The target was a Bacteroidota protein annotated as containing a sigma-54 factor interaction domain, and the sequence used may represent just one domain of it. The binder was an antibody Fv, numbered here sequentially along each chain. Every structure was modeled and every effect on binding is an estimate, with none checked by experiment.

Target sequence: MNAAFLKALKAHPWKGNIRELKNVIERCIILAPGVLDPSILPADFNIEADADSLDLKAVEKKHIAKVLSSTAGNKTQAAKLLGIGLTTLYQKLKDYNL

Starting Fv: VH: DVQLQESGPSLVKPSQTLSLTCSVTGDSISSDDWSWIRKFPGNRLEYMGYVESGGSTYYNPSLKSRISITRDTSKNQYYLDLNSVTTEDTATYYCANIDGDYWGQGTLVTVSA VL: DIVLTQSPATLSVTPGNSVSLSCRASQSISNFLHWYQQKSHESPRLLIKYATRRASGIPSRFRGRGRGTRFRLSINSVETEDFGMYFCQQNRDPNYTFGGGTKLEIK

The site lay toward the target's C-terminus, where helical residues K75, T76, K80, L86, T87 and Y90 were joined by loops at A72 to N74 and G83 to G85. In the starting model, VH faced T76, K80 and G85 to T87, while VL covered A72 to K75, Y90 and L98. Below, binder residues carry a VH or VL label and unlabeled residues belong to the target. Each trial was made on, and compared with, the best design so far, called the template.

Trial 1 paired VH D32R with VL N91Q and was predicted to be deleterious. In the template, VH D32 in CDR-H1 only grazed T76, while VL N91 in CDR-L3 hydrogen-bonded through its backbone to K75 and Y90. The variant could not be placed reliably on the target. A charge reversal facing a lysine-bearing helix or a longer amide in CDR-L3 might have been responsible, but the two were not separated.

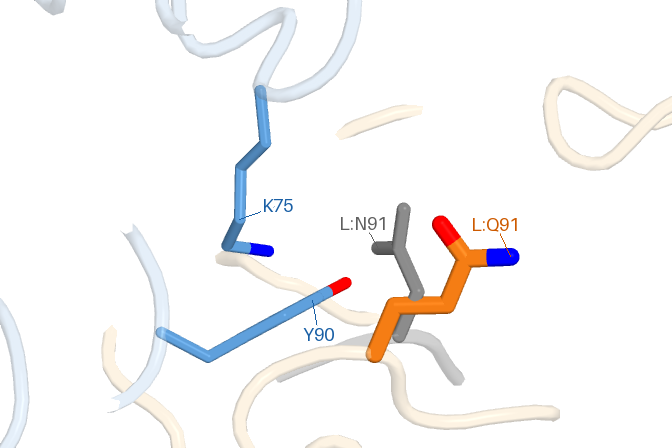
VL N91Q is shown with target K75 and Y90, with the old side chain gray, the new one orange and target residues blue, as in all the close-ups. Dashes in these pictures mark polar contacts in a single prediction; some don't hold up in repeat predictions, and the text doesn't count them.

Trial 2 combined VH D101E and VL D93G, a pair also predicted to be deleterious. VH D101 in CDR-H3 had no consistent contact, and VL D93 in CDR-L3 only brushed Y90. The variant's binding mode was uncertain, and such sparse starting contacts did not explain the result.

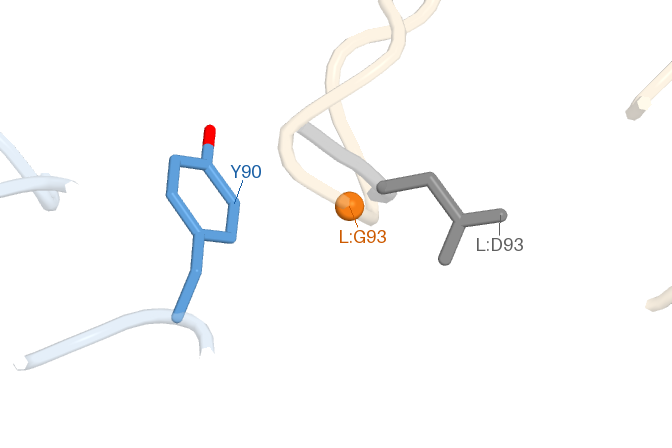
VL D93G is shown near target Y90, with the variant laid onto the earlier design's pose.

In trial 3, VH D33S alone was predicted to be deleterious. The CDR-H1 aspartate had sat at the edge of contact with T76 and L86, and the serine variant gave no dependable model of the complex. This single swap suggested that the aspartate's reach or charge mattered more than its faint contacts implied.

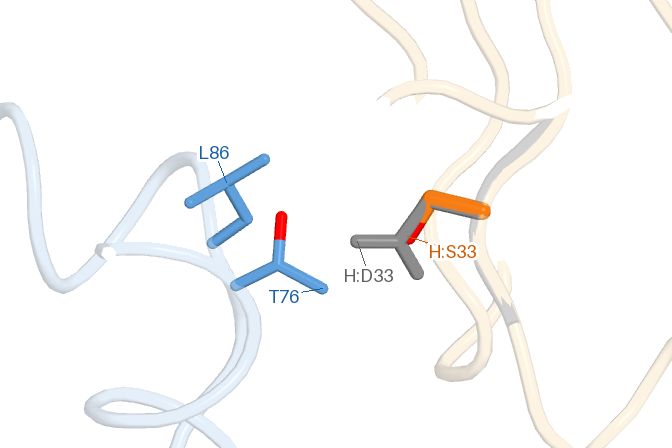
VH D33S is shown with target T76 and L86, with the variant laid onto the earlier design's pose.

Trial 4 made the single swap VH T57L, and the prediction was deleterious. The CDR-H2 threonine had been only marginally in contact with T87, and with leucine the pose became uncertain. Threonine's branched side chain favors extended backbone shapes, so its loss may have disturbed the strand supporting this loop.

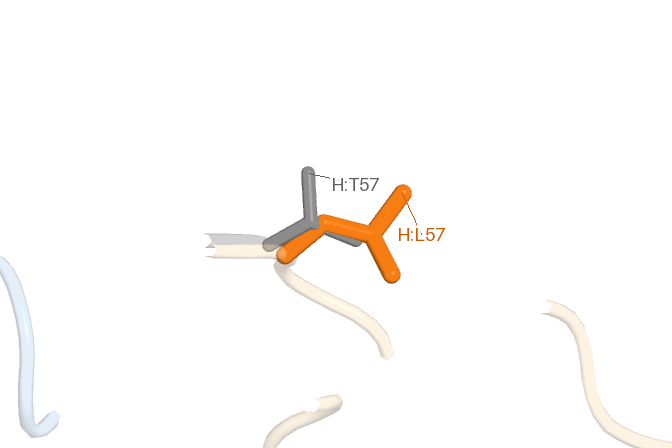
VH T57L is shown, with no target residue close enough to be drawn.

Trial 5 changed the adjacent position with VH S56G, which was predicted to be beneficial. Neither serine nor glycine made lasting contact with the target. Nearby, VH Y50 traded packing against T87 for a hydrogen bond to it, VH E52 also stopped packing against T87, and VH I98 came to rest on L86. Glycine tolerates backbone angles that other residues resist, and it may have let CDR-H2 settle more comfortably. This design became the template.

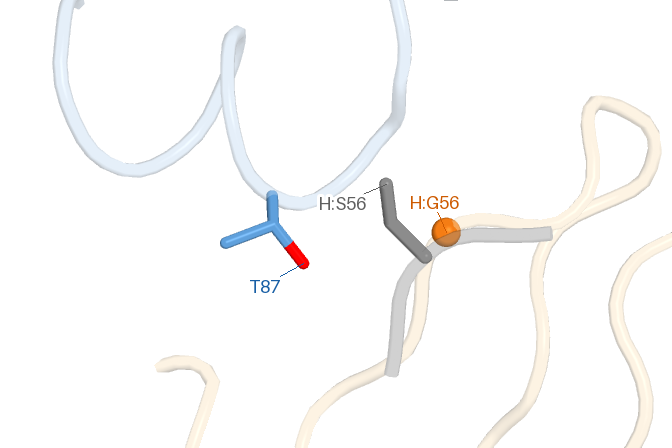
VH S56G is shown near target T87.

Trial 6 brought together VH E52D and VL F32W, and the combination was predicted to be beneficial. The shorter acid in CDR-H2 gave up packing against L86 but stayed against G85 and kept the hydrogen bonds to the L86 and T87 backbone and the T87 side chain. A carboxylate is well suited to the exposed backbone NH groups at the start of a helix. In CDR-L1, tryptophan retained phenylalanine's contacts with G73 and K75, extended to L68 and hydrogen-bonded to the G73 backbone, which a phenyl ring cannot do.

Elsewhere, VH D33 settled against L86 and the VL R92 backbone bonded to K75, while the VH Y50 bond to T87 and the VH I98 contact with T76 lapsed. Both swaps were carried forward, their separate contributions unknown.

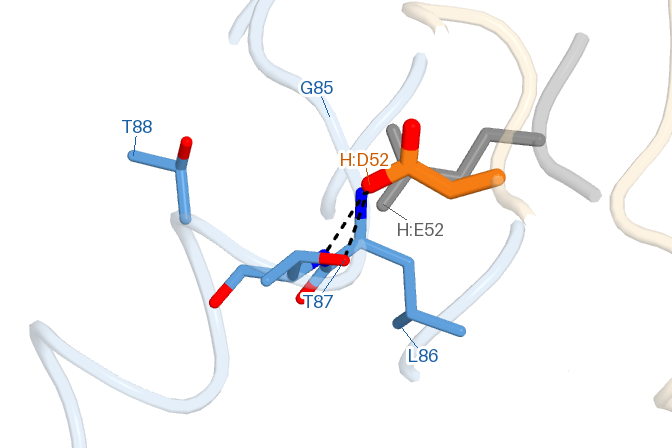
VH E52D is shown with target G85, L86, T87 and T88.

For trial 7, VH D99L with VL R92D was predicted to be strongly deleterious. VH D99 in CDR-H3 had hydrogen-bonded to T76, whereas leucine, with no polar side-chain atoms, merely skimmed N74. VL position 92 kept its backbone bond to K75 despite the charge reversal. VH D33 picked up a bond to T76, but VL W32 lost its bond to G73. Removing a polar partner from CDR-H3 was a plausible cost, though the VL swap could have contributed too.

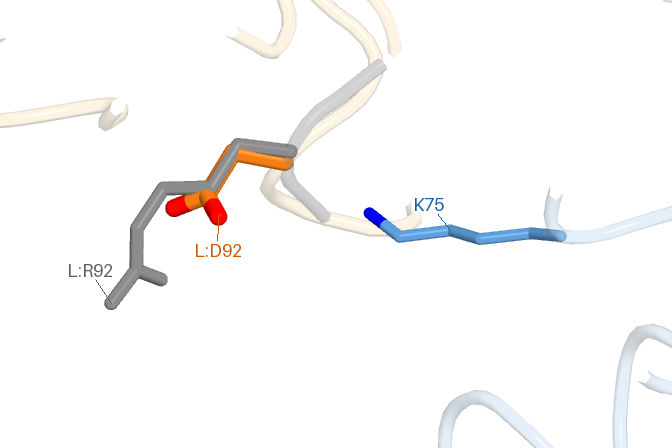
VL R92D is shown with target K75.

Trial 8 replaced two aspartates through VH D33N and VH D52S, with a strongly deleterious predicted effect. VH D33 had rested against L86, and VH D52 had held the hydrogen bonds at L86 and T87. The variant had no trustworthy pose. Both replacements were polar but uncharged, suggesting that polarity alone was not enough at one or both positions.

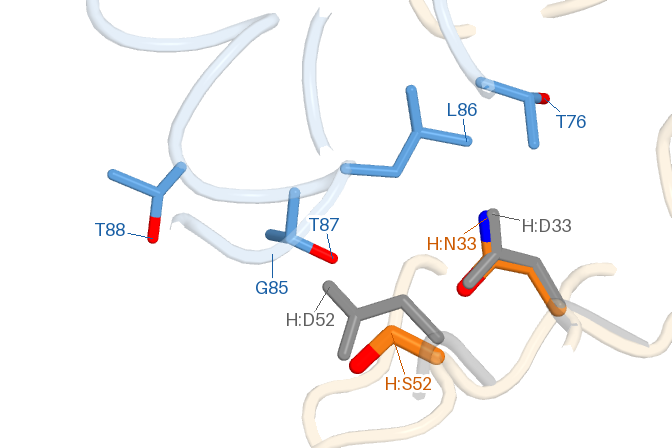
VH D52S and VH D33N are shown with target T76, G85, L86, T87 and T88, with the variant laid onto the earlier design's pose.

In trial 9, VH S53H and VH G54K together were predicted to be beneficial. Neither of the original small residues at the tip of CDR-H2 had engaged the target consistently. Histidine now lay against A79, K80 and G85 and hydrogen-bonded to the I84 backbone, while lysine lay along I84 and G85. VH Y50 also regained its bond to T87. The larger side chains appeared to cover unused surface, where the lack of a side chain on G85 allowed a close approach. Both swaps entered the template.

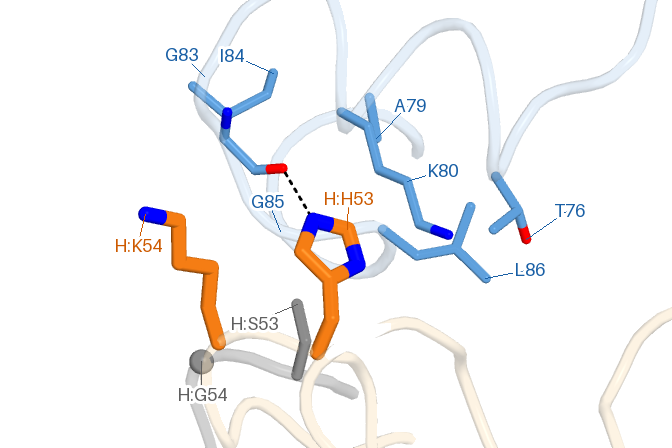
VH S53H and VH G54K are shown with target T76, A79, K80, G83, I84, G85 and L86.

Trial 10 joined VH I98P to VL N91G and was predicted to be deleterious by a wide margin. Proline in CDR-H3 lost the isoleucine's hydrophobic contact with L86. Glycine in CDR-L3 preserved the backbone bonds to K75 and Y90, and VH D32 formed a new salt bridge with K80, which evidently did not compensate. Uncovering L86 may have been costly, and either swap could also have altered the shape or flexibility of its loop.

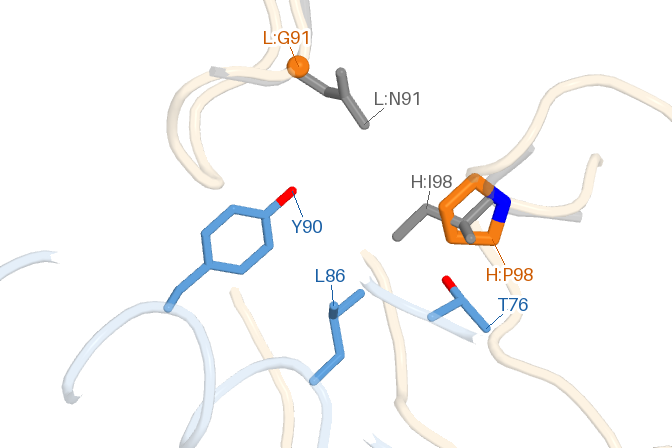
VL N91G and VH I98P are shown with target T76, L86 and Y90.

The swaps in trial 11 were VH D33I and VH Y50Q, and the prediction was again strongly deleterious. Isoleucine touched both T76 and L86 but could not replace the aspartate's hydrogen bond to T76. In CDR-H2, glutamine scarcely reached L86 and lost the tyrosine's bond to T87. VH K54 gained contact with G83, but VH D52 lost its packing against G85 and L86 and its bond to the T87 backbone. The pair seemed to loosen the whole arrangement around the start of this helix.

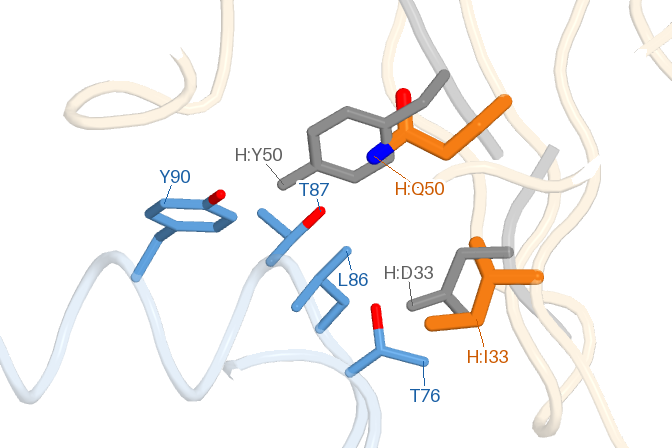
VH D33I and VH Y50Q are shown with target T76, L86, T87 and Y90.

Trial 12, VL Y50S with VL D93Y, was predicted to be markedly deleterious. The CDR-L2 tyrosine had lain over G73 and N74, while VL D93 had only slight contact with K75 and Y90. The variant's placement was too uncertain to assign new contacts. Serine would leave much of that loop uncovered, although added bulk in CDR-L3 was another possible cause.

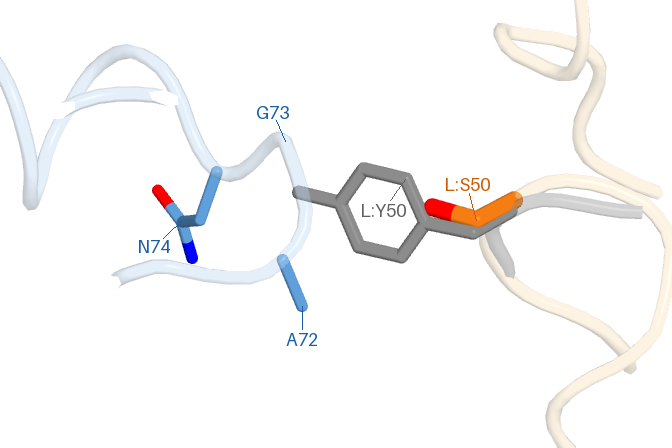
VL Y50S is shown with target A72, G73 and N74, with the variant laid onto the earlier design's pose.

Trial 13 introduced VL Y50H and VL R92H, which together were predicted to be deleterious. The CDR-L2 histidine still covered G73 and N74 and added a hydrogen bond to the G73 backbone, and the CDR-L3 histidine kept the backbone bond to K75. Across the interface, however, VH Y50 lost its L86 contact and its T87 hydrogen bond, packing against T87 instead. That shift may have outweighed the local gain, since contacts at the swapped positions offered no explanation.

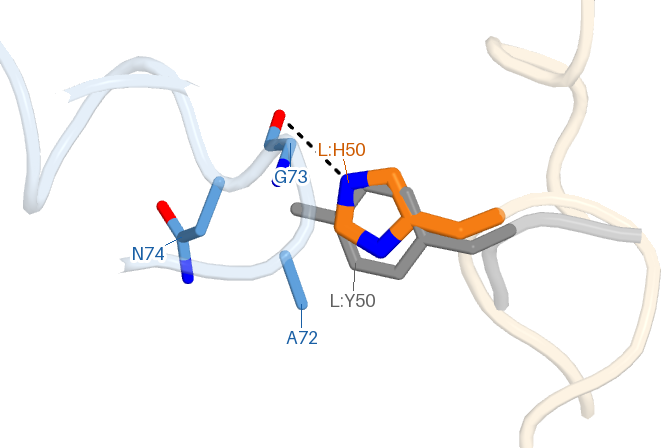
VL Y50H is shown with target A72, G73 and N74.

In trial 14, the lone swap VL N31R was predicted to be deleterious. Neither side chain at this CDR-L1 position made a persistent contact, and nothing changed elsewhere, so the contacts left the result unexplained.

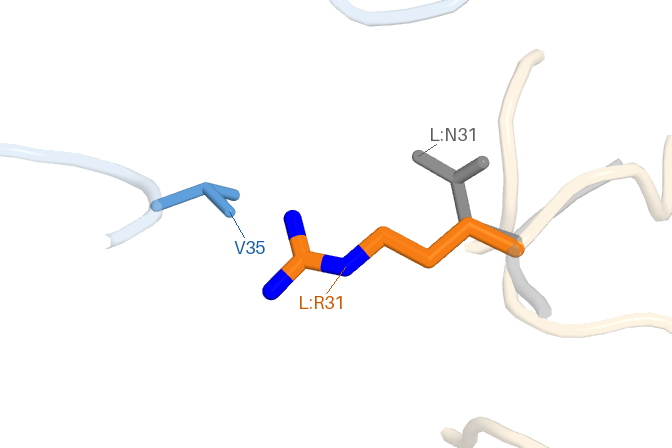
VL N31R is shown with target V35, with the old binder laid onto the new pose.

Trial 15 coupled VH S31T with VL Y96H, and the pair was predicted to be beneficial. Threonine in CDR-H1 kept serine's backbone hydrogen bond to K80. Histidine in CDR-L3 kept the hydrogen bond to Y90 but gave up the tyrosine's packing against it, and the VL R92 backbone bond to K75 disappeared. The contacts did not account for the improvement, though a smaller ring may have fitted more easily beside Y90. Both swaps were kept in the template.

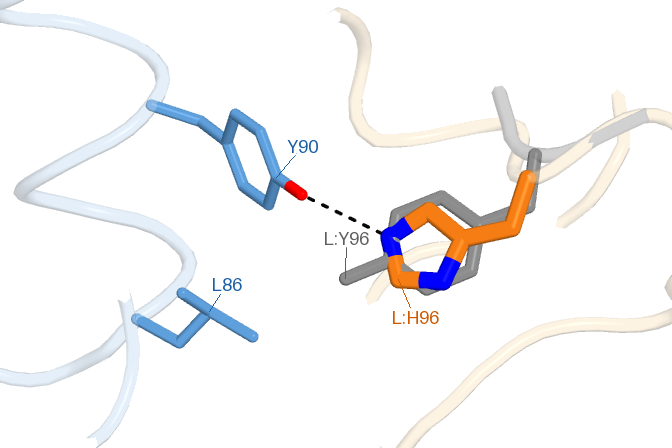
VL Y96H is shown with target L86 and Y90.

For trial 16, VH Y58I and VL Y50I drew a strongly deleterious prediction. The VH isoleucine pressed against T87, which the tyrosine had hardly reached, but the VL isoleucine lost G73 and N74 and only glanced A72. VL W32 gained packing against G73. Meanwhile, VH Y50 lost its T87 bond and Y90 contact, and VH T57 lost a backbone bond to T87. A branched aliphatic group appeared to be a poor substitute for a flat ring over the G73 loop, but the losses around T87 may have mattered as much.

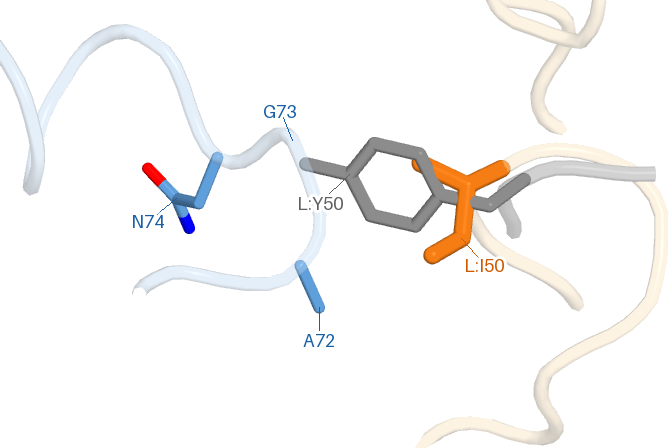
VL Y50I is shown with target A72, G73 and N74.

Trial 17 enlarged two side chains with VH D33E and VL Y50W and was predicted to be deleterious. Glutamate kept the charge and the L86 contact but lost both the packing and the hydrogen bond at T76. Tryptophan retained N74 but not G73. VH D99 bonded to T76 and VL W32 moved against G73, while VH H53 lost G85, VH T57 lost T87 and VH I98 lost L86. Size, as well as chemical class, seemed to matter at one or both positions.

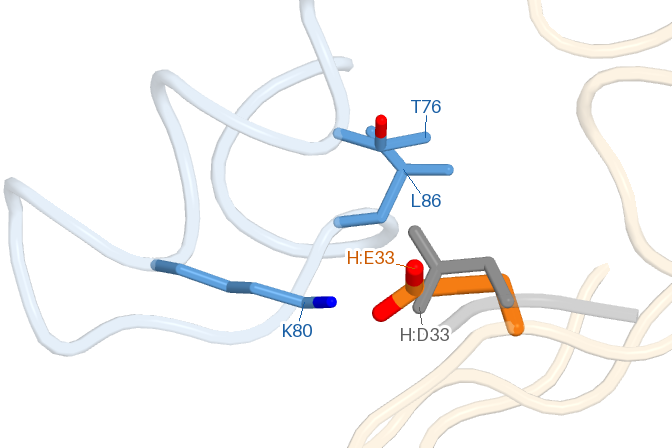
VH D33E is shown with target T76, K80 and L86.

In trial 18, VH T31Q with VH D99T was predicted to be deleterious. Glutamine added a side-chain hydrogen bond to K80 alongside the backbone one, and VL R92 recovered its bond to K75. However, VH D99 had been hydrogen-bonded to N74 in this template, and threonine made only fleeting contact there. As with leucine in trial 7, losing the carboxylate may have been the cost, though neither trial isolated it.

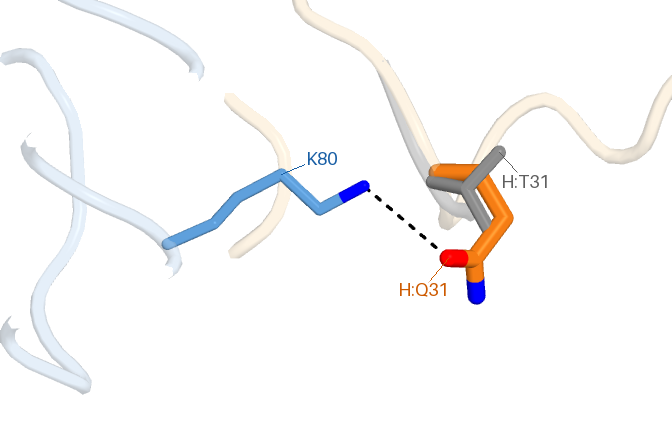
VH T31Q is shown with target K80.

The best design overall was the one from trial 15, carrying VH S31T, E52D, S53H, G54K and S56G with VL F32W and Y96H. It was predicted to bind far better than the starting Fv, and its interface was modeled with confidence.

Final Fv: VH: DVQLQESGPSLVKPSQTLSLTCSVTGDSISTDDWSWIRKFPGNRLEYMGYVDHKGGTYYNPSLKSRISITRDTSKNQYYLDLNSVTTEDTATYYCANIDGDYWGQGTLVTVSA VL: DIVLTQSPATLSVTPGNSVSLSCRASQSISNWLHWYQQKSHESPRLLIKYATRRASGIPSRFRGRGRGTRFRLSINSVETEDFGMYFCQQNRDPNHTFGGGTKLEIK

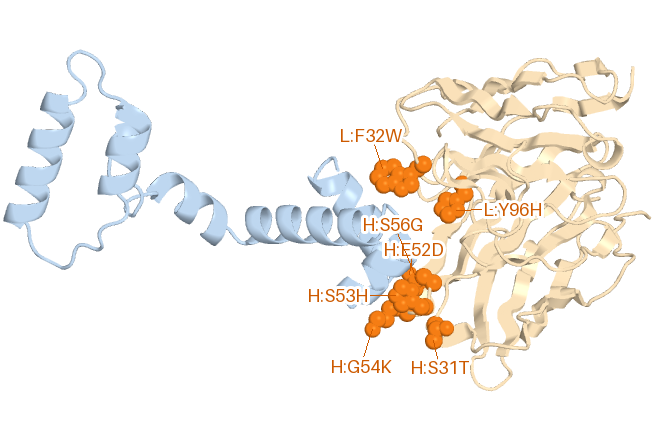
The whole final complex is shown with the target pale blue, the binder pale orange and the side chains that differ from the start as orange spheres.

Taken together, the predictions favored a close polar fit around G85, L86 and T87, with hydrophobic cover on L86. That meant a short acid at VH 52 for the exposed backbone, aspartate at VH 33 for T76, tyrosine at VH 50 for L86, T87 and Y90, and isoleucine at VH 98 against L86. Histidine and lysine at VH 53 and 54 extended the interface over A79, K80, I84 and G85, with glycine preferred at VH 56 and threonine at VH 57. On the other side, the favored arrangement put tryptophan at VL 32 against L68, G73 and K75, tyrosine at VL 50 over G73 and N74, and aspartate at VH 99 within reach of N74 or T76. Histidine at VL 96 and proline at VL 94 met Y90, while the backbones of VL N91 and VH T31 supplied bonds to K75, Y90 and K80.

The predictions argued against replacing VH D33, VH D99 or VL Y50, removing the acid at VH 52, or placing arginine at VL 31. Most of that evidence came from paired swaps, so it identified risky positions more firmly than individual causes. They also gave little support to adding an isolated hydrogen bond or salt bridge when established contacts were lost in exchange.